# Designing an antibody Fv against a phage virion structural protein

The target is a virion structural protein, or possibly one domain of it, from an unclassified tailed phage (Caudoviricetes). Its site combines a helical face with neighbouring strands and a loop.

Target sequence: MSLAGAILISTTIVSGIYAGGSSETTTKMESIDSCWKAVGAIQDTTAANGTKVKVVRTQAGVVLEYEFDNKNIRREMSCVSM

Starting Fv: VH: QVQLQHSGGGLEQPGGSLRISCAASGFTFSNSFMSWVRQAPGKGLQWVSTISRGGSSAHYADSVRGRFTVSRDTSKNMVYLQMNSLRVEDTALYYCVKDNFGFDFWGQGTLVTVSS VL: DIQMTQSPATLSVSPGETVTLSCRASQSVEEYVAWYRHKAGQAPMILVSGGSTLESGAPARFSGSGYGTEFTLTITSLQSEDFAVYYCLQWREYPFTFGQGTKVEVK

Structure prediction before any mutation:
Amino acid sequence: MSLAGAILISTTIVSGIYAGGSSETTTKMESIDSCWKAVGAIQDTTAANGTKVKVVRTQAGVVLEYEFDNKNIRREMSCVSM
Amino acid sequence: QVQLQHSGGGLEQPGGSLRISCAASGFTFSNSFMSWVRQAPGKGLQWVSTISRGGSSAHYADSVRGRFTVSRDTSKNMVYLQMNSLRVEDTALYYCVKDNFGFDFWGQGTLVTVSS
Amino acid sequence: DIQMTQSPATLSVSPGETVTLSCRASQSVEEYVAWYRHKAGQAPMILVSGGSTLESGAPARFSGSGYGTEFTLTITSLQSEDFAVYYCLQWREYPFTFGQGTKVEVK
């Protein structure tokens, strides 16, 4: 029986001339491994259709920086053990 | 305690293939980047490859890109380096490295020799 | 690619001396530098990470400093096991690159 679980924490920061804000989502994951695999899948999906995504690795996780719909998007993701 | 146990080294001819392996224990494997670093005889240290947590991203030194493939198996706590199209200049001691933002623990290394 | 340049190439010193090793990056790597001691026949050992954080297991006689492009490693009261080759590494961006090494040898 596995006692390990994880939470994917995703914080999205949007900035622009007239609009800005942040949101945070948390998603329960079966394991740390599945959480990091989900981070990888989100990274791939964000870069789909040719979107230029800057990927920055950090101690806590991964940061995606890109432009979408004339806004600057910063998405910070991390995996935390339950 | 952290342990990184190497296997799979040896002698190959130019153009040949070899897979080297690293078994990890003593830390949360899935939460760590893993890297390969090599040292050719009489030379300094050279970063070879890094694989991300979860295994979705891999990065390579220019000298090995297209020939080497790094992978990991979280269920077995294993890291692999598949080396194809080997060249004499790939001769080196290959270190498996726990990459917690500074290569904080190194295995003992496995020797790969490429000669005709 | 970021080039890491170490100086001096070789340093001849006696036990008990204090030495300072240098590492220069070709562009800013912020604090993302680590220092290693590599004794013959052994795996490299991390001494300092993040430019200045002494790693657990590293002897207290080691200290690091620097930010941006200039980094130093200081060894106070040099011991017999400190005669080795020292490397700096930048891990700010791929490809990760080591300096060419500084050999610290007995005078």

Structures and outcomes here all come from computed predictions, and none is measured. Numbering is sequential along each chain. Binder residues are labelled heavy or light, and unlabelled residues belong to the target.

At the start, the heavy chain meets helix residues I32, D33 and W36, while both chains touch the strand residue R57. Each round mutates the current lead, initially the starting Fv.

## Round 1: heavy S32Y + light Y94F

Heavy S32 in CDR-H1 has no consistent target contact, while light Y94 in CDR-L3 hydrogen-bonds to R57. The mutations compromise predicted affinity, and the variant cannot be placed reliably. Losing the tyrosine hydroxyl or adding bulk in CDR-H1 could be responsible.

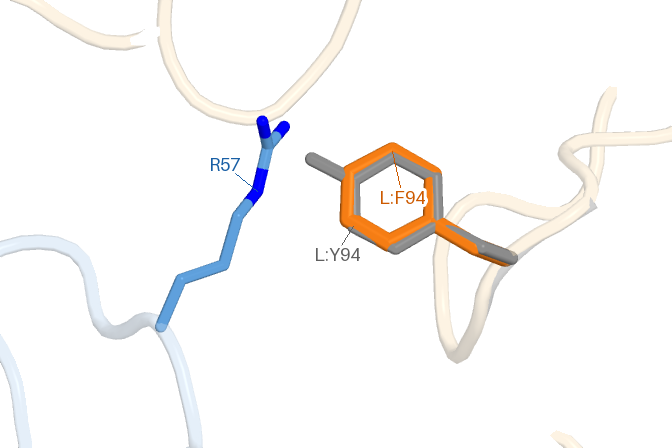
Light Y94F near R57, overlaid on the lead's pose, with the old side chain gray, the new one orange and the target blue. Each close-up shows one of several predicted models, with close polar atoms joined by dashes; the text counts only contacts that most of the models share.

## Round 2: heavy D99H + heavy F101I

In CDR-H3, heavy D99 forms a salt bridge with R57, and heavy F101 rests against loop residues T58 and Q59. Against the current lead, the variant loses on predicted affinity. Its binding mode is uncertain, perhaps because a charge pair and an aromatic surface disappear together.

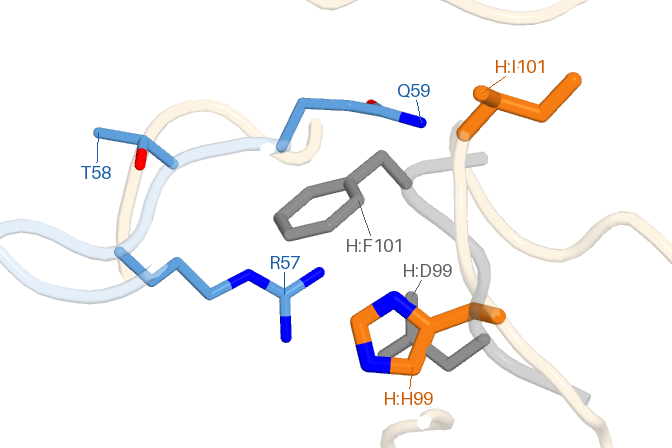
Heavy D99H + heavy F101I near R57, T58 and Q59, overlaid on the lead's pose.

## Round 3: heavy R53F + heavy D99A

Heavy R53 in CDR-H2 touches W36 and hydrogen-bonds to the Q59 backbone, while heavy D99 pairs with R57. When you put these mutations in, modelled affinity falls. No dependable pose emerges, possibly because neither replacement can keep those polar interactions.

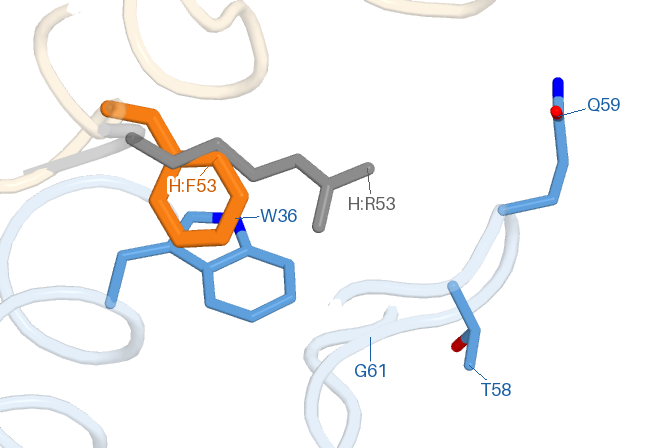
Heavy R53F near W36 and Q59, overlaid on the lead's pose.

## Round 4: heavy R53P + heavy F101Y

Heavy R53 contacts W36 and the Q59 backbone, and heavy F101 covers T58 and Q59. The pair is predicted to enhance affinity, and the variant becomes the current lead.

Heavy P53 and heavy Y101 retain the packing. Heavy F33 gains V62 and light Y32 gains V56 and T58, although hydrogen bonds from heavy T74 to D33 and light Y94 to R57 disappear. The Fv may settle more snugly, but neither mutation can take sole credit.

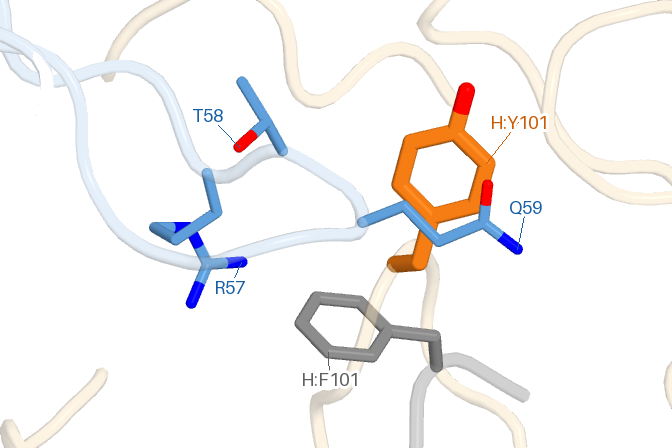
Heavy F101Y beside R57, T58 and Q59.

## Round 5: heavy F33I

Heavy F33 in CDR-H1 lies against R57 and V62. If isoleucine is introduced, the computed verdict for binding is severe impairment. The complex has no reliable arrangement, suggesting that a branched side chain cannot replace the flat ring against arginine.

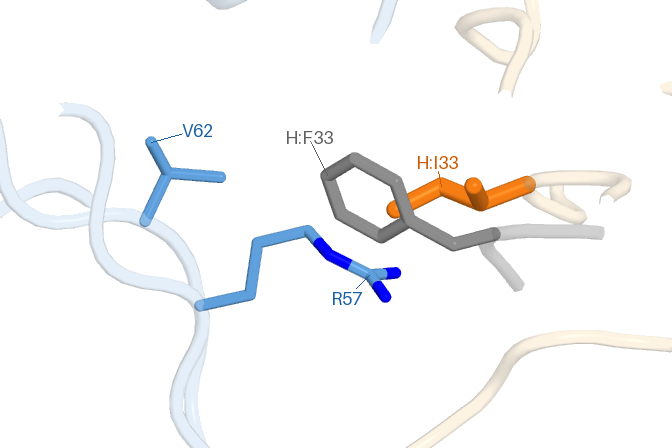
Heavy F33I beside R57 and V62.

## Round 6: light F96D

Light F96 in CDR-L3 packs against R57. With aspartate, the binder is predicted to bind much more tightly, and this becomes the current lead.

Light D96 forms a salt bridge with R57. Heavy T50 and heavy D99 gain packing against that arginine, and heavy F33 reaches W36. A second carboxylate probably helps offset the cost of enclosing a positive charge.

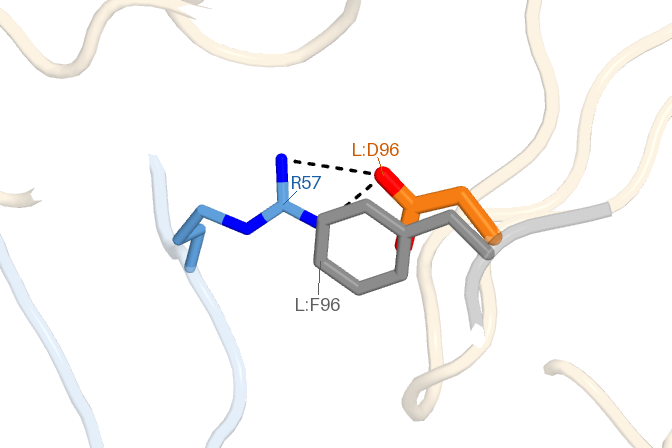
Light F96D beside R57.

## Round 7: heavy S57Q + light Y32D

Heavy S57 in CDR-H2 hydrogen-bonds to Q43, and light Y32 in CDR-L1 covers V56 and T58. The mutations severely compromise predicted affinity.

Heavy Q57 bonds to Q43, D44 and the G40 backbone, but light D32 only grazes V56. Light Y94 loses V55, and light R92 approaches the likewise positive K54. Lost packing and repulsion may outweigh the added bonds.

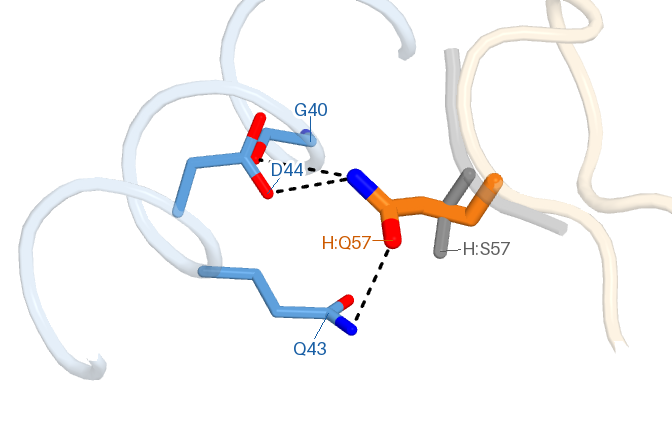
Heavy S57Q beside G40, Q43 and D44.

## Round 8: heavy S56P + heavy S57W

These CDR-H2 serines hydrogen-bond to the W36 backbone and to Q43, respectively. The variant loses to the current lead on modelled affinity.

Heavy P56 touches D33, W36 and K37, while heavy W57 meets W36, V39 and V62 and keeps the Q43 bond. The extra packing may not repay the lost backbone bond.

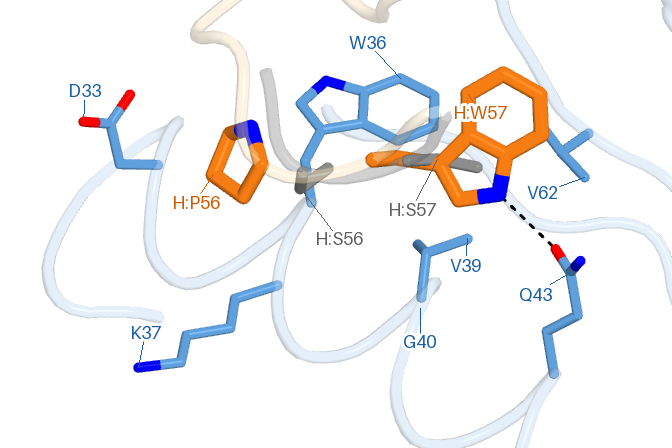
Heavy S56P + heavy S57W near W36, K37 and Q43, with the lead overlaid on the new pose.

## Round 9: heavy Y101Q

Heavy Y101 rests on T58 and Q59. When you put glutamine there, predicted affinity falls sharply. The pose becomes uncertain, suggesting that this target loop favors a broad aromatic surface.

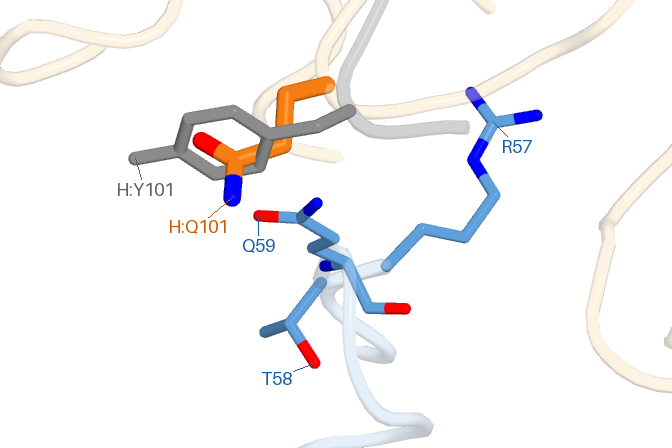
Heavy Y101Q beside R57, T58 and Q59.

## Round 10: heavy S57R

Heavy S57 hydrogen-bonds to Q43 on the helix. Arginine is predicted to reduce affinity relative to the current lead.

Heavy R57 packs against G40 and Q43 and forms a salt bridge with D44, but the Q43 bond goes and light Y32 leaves T58. A long side chain here may disturb the fit elsewhere.

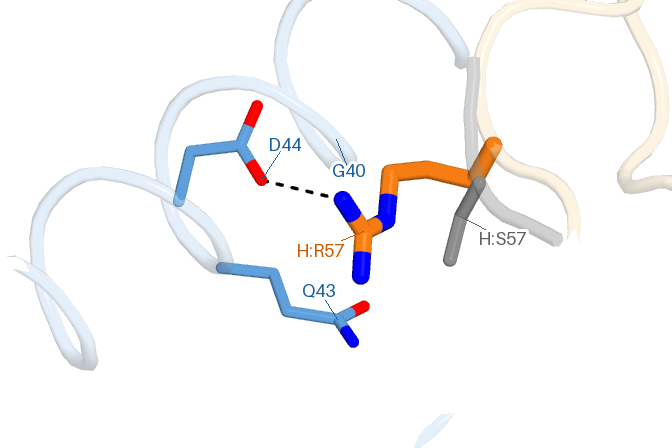
Heavy S57R beside G40, Q43 and D44.

## Round 11: light W91E + light Y94W

Both CDR-L3 residues pack against target R57 and hydrogen-bond to it, light W91 to its backbone. Light Y94 also touches V55. If both are replaced, the computed verdict is a large impairment of binding. No trustworthy pose remains, plausibly because the aromatic wall around R57 is disrupted.

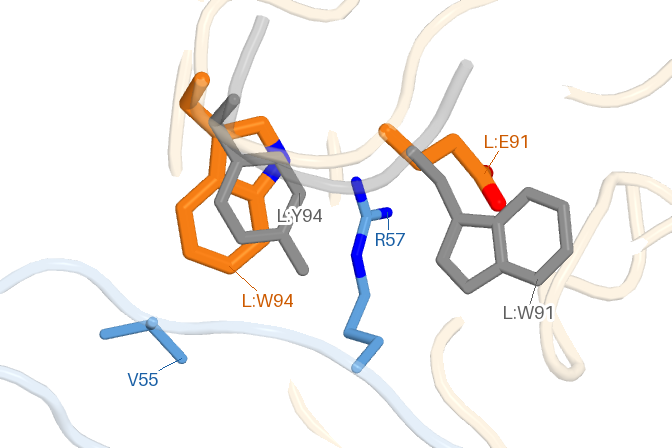
Light W91E + light Y94W beside V55 and R57.

## Round 12: light D96N

Light D96 forms a salt bridge with R57. With asparagine, the modelled binder appears to bind far less tightly.

Light N96 keeps a hydrogen bond to R57, heavy S56 gains K37, and light E30 nears the likewise negative E65. Because asparagine closely matches aspartate in size, the missing charge is the likely cause.

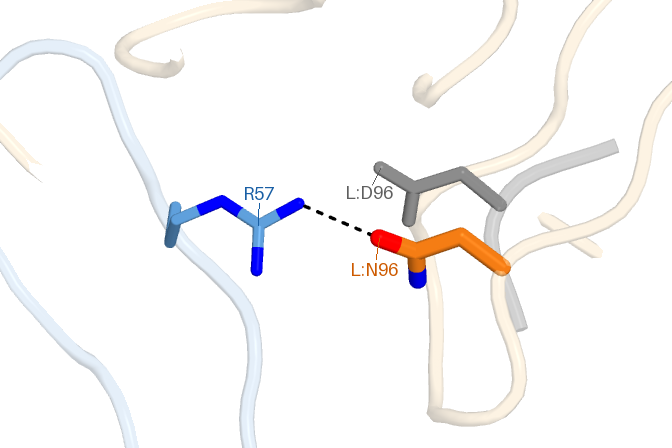
Light D96N beside R57.

## Round 13: light W91D + light Y94D

Light W91 and light Y94 both hold R57, and the tyrosine also meets V55. The mutations greatly compromise predicted affinity, leaving the placement unresolved. Extra negative charge apparently cannot substitute for the rings' packing and hydrogen bonds.

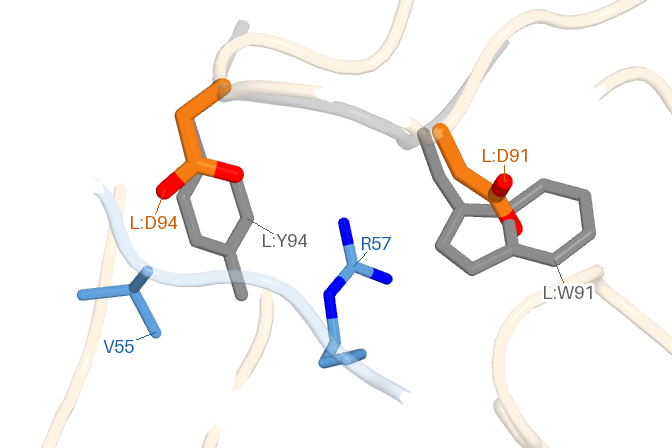
Light W91D + light Y94D near V55 and R57, overlaid on the lead's pose.

## Round 14: light Y32D

Light Y32 covers V56 and T58. Against the current lead, the variant loses heavily on predicted affinity and has no dependable pose. This mutation from round 7 is therefore harmful alone, probably because a short, charged side chain suits valine poorly.

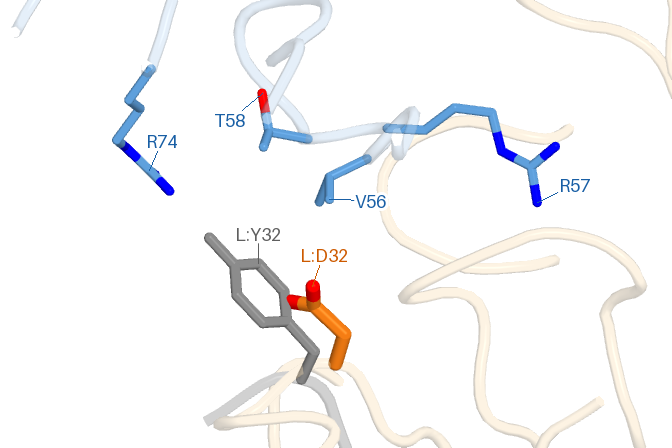
Light Y32D beside V56, R57, T58 and R74.

## Round 15: heavy F33W + light E93F

Heavy F33 touches W36 and R57, while light E93 in CDR-L3 forms a salt bridge with K54. When you introduce both mutations, computed affinity falls steeply. The binding mode is unclear, and either crowding by tryptophan or the lost charge pair could contribute.

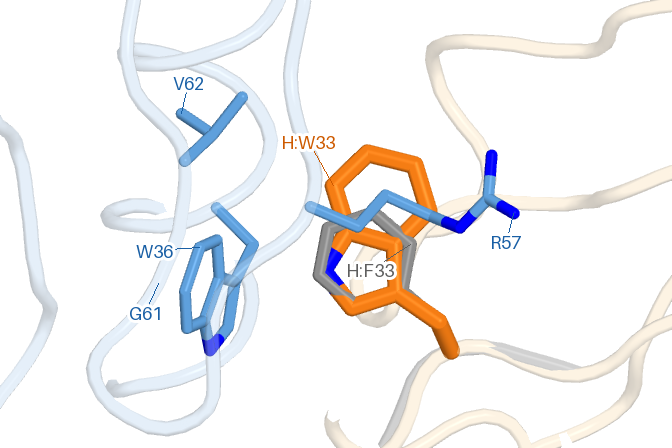
Heavy F33W beside W36, R57, G61 and V62.

## Round 16: heavy S52F + heavy G54S

In CDR-H2, heavy S52 has no stable target contact and heavy G54 only brushes D33. The pair is predicted to enhance affinity and joins the current lead.

Heavy F52 packs against W36, V55, R57 and V62. Heavy S54 touches and hydrogen-bonds to D33, and heavy S56 gains packing with W36. Filling space between helix and strands may help, as may the new bond, but their effects are not separated.

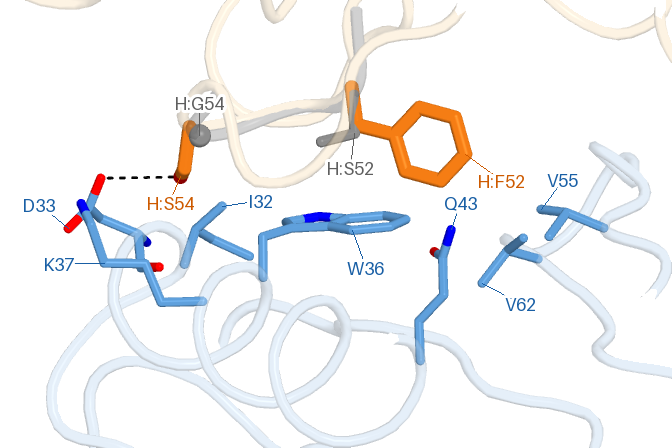
Heavy S52F + heavy G54S beside D33, W36, V55 and V62.

## Round 17: heavy N31I + heavy S57D

Heavy N31 in CDR-H1 touches I32 and hydrogen-bonds to W36 and the C79 backbone, while heavy S57 bonds to Q43. If both mutations are introduced, the predicted verdict for binding is severe impairment.

Heavy I31 keeps only I32, and heavy D57 sits near the negative D44. Heavy S54 loses D33, and heavy S56 loses its W36 backbone bond. Repulsion and missing hydrogen bonds probably both contribute.

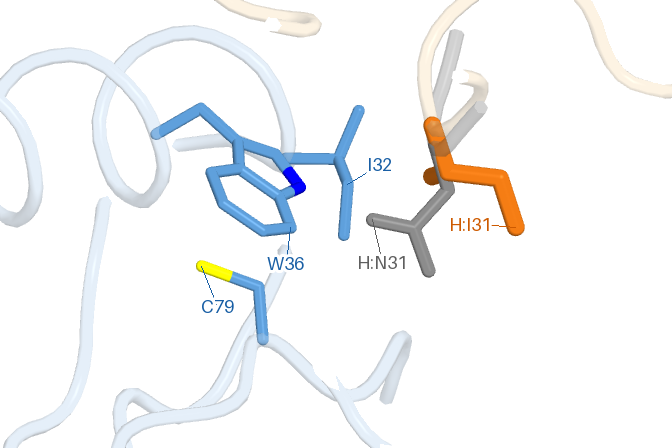
Heavy N31I beside I32, W36 and C79.

## The final design

The best design is the round 16 lead, carrying heavy S52F + heavy R53P + heavy G54S + heavy F101Y + light F96D. It is predicted to bind far better than the starting Fv, with a confidently modelled interface.

Final Fv: VH: QVQLQHSGGGLEQPGGSLRISCAASGFTFSNSFMSWVRQAPGKGLQWVSTIFPSGSSAHYADSVRGRFTVSRDTSKNMVYLQMNSLRVEDTALYYCVKDNYGFDFWGQGTLVTVSS VL: DIQMTQSPATLSVSPGETVTLSCRASQSVEEYVAWYRHKAGQAPMILVSGGSTLESGAPARFSGSGYGTEFTLTITSLQSEDFAVYYCLQWREYPDTFGQGTKVEVK

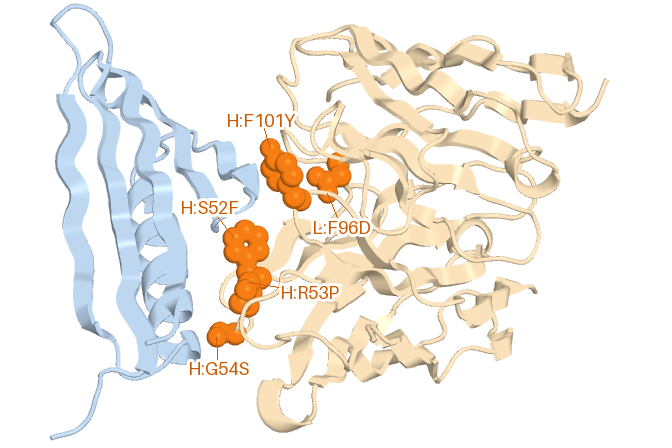
The final complex, with the target pale blue, the binder pale orange and changed side chains as orange spheres.

## What this target wants

The predictions favor surrounding target R57 with both acids and rings: aspartates at heavy 99 and light 96, alongside heavy F33, heavy F52, light W91 and light Y94. Aromatics also suit heavy 101, against T58 and Q59, and light 32, against V56. Single mutations give the clearest support for light D96, heavy F33, heavy Y101 and light Y32.

Along the helix, the favored design packs heavy P53 against W36 and uses small hydrogen-bonding side chains at heavy 31, 54, 56 and 57. On the strands, light R92 pairs with E65 and light E93 with K54.

The predictions argue against neutralizing light D96, trading the remaining interface rings for smaller or acidic residues, enlarging heavy S57, or bringing like charges together. Added contacts alone do not guarantee better predicted binding.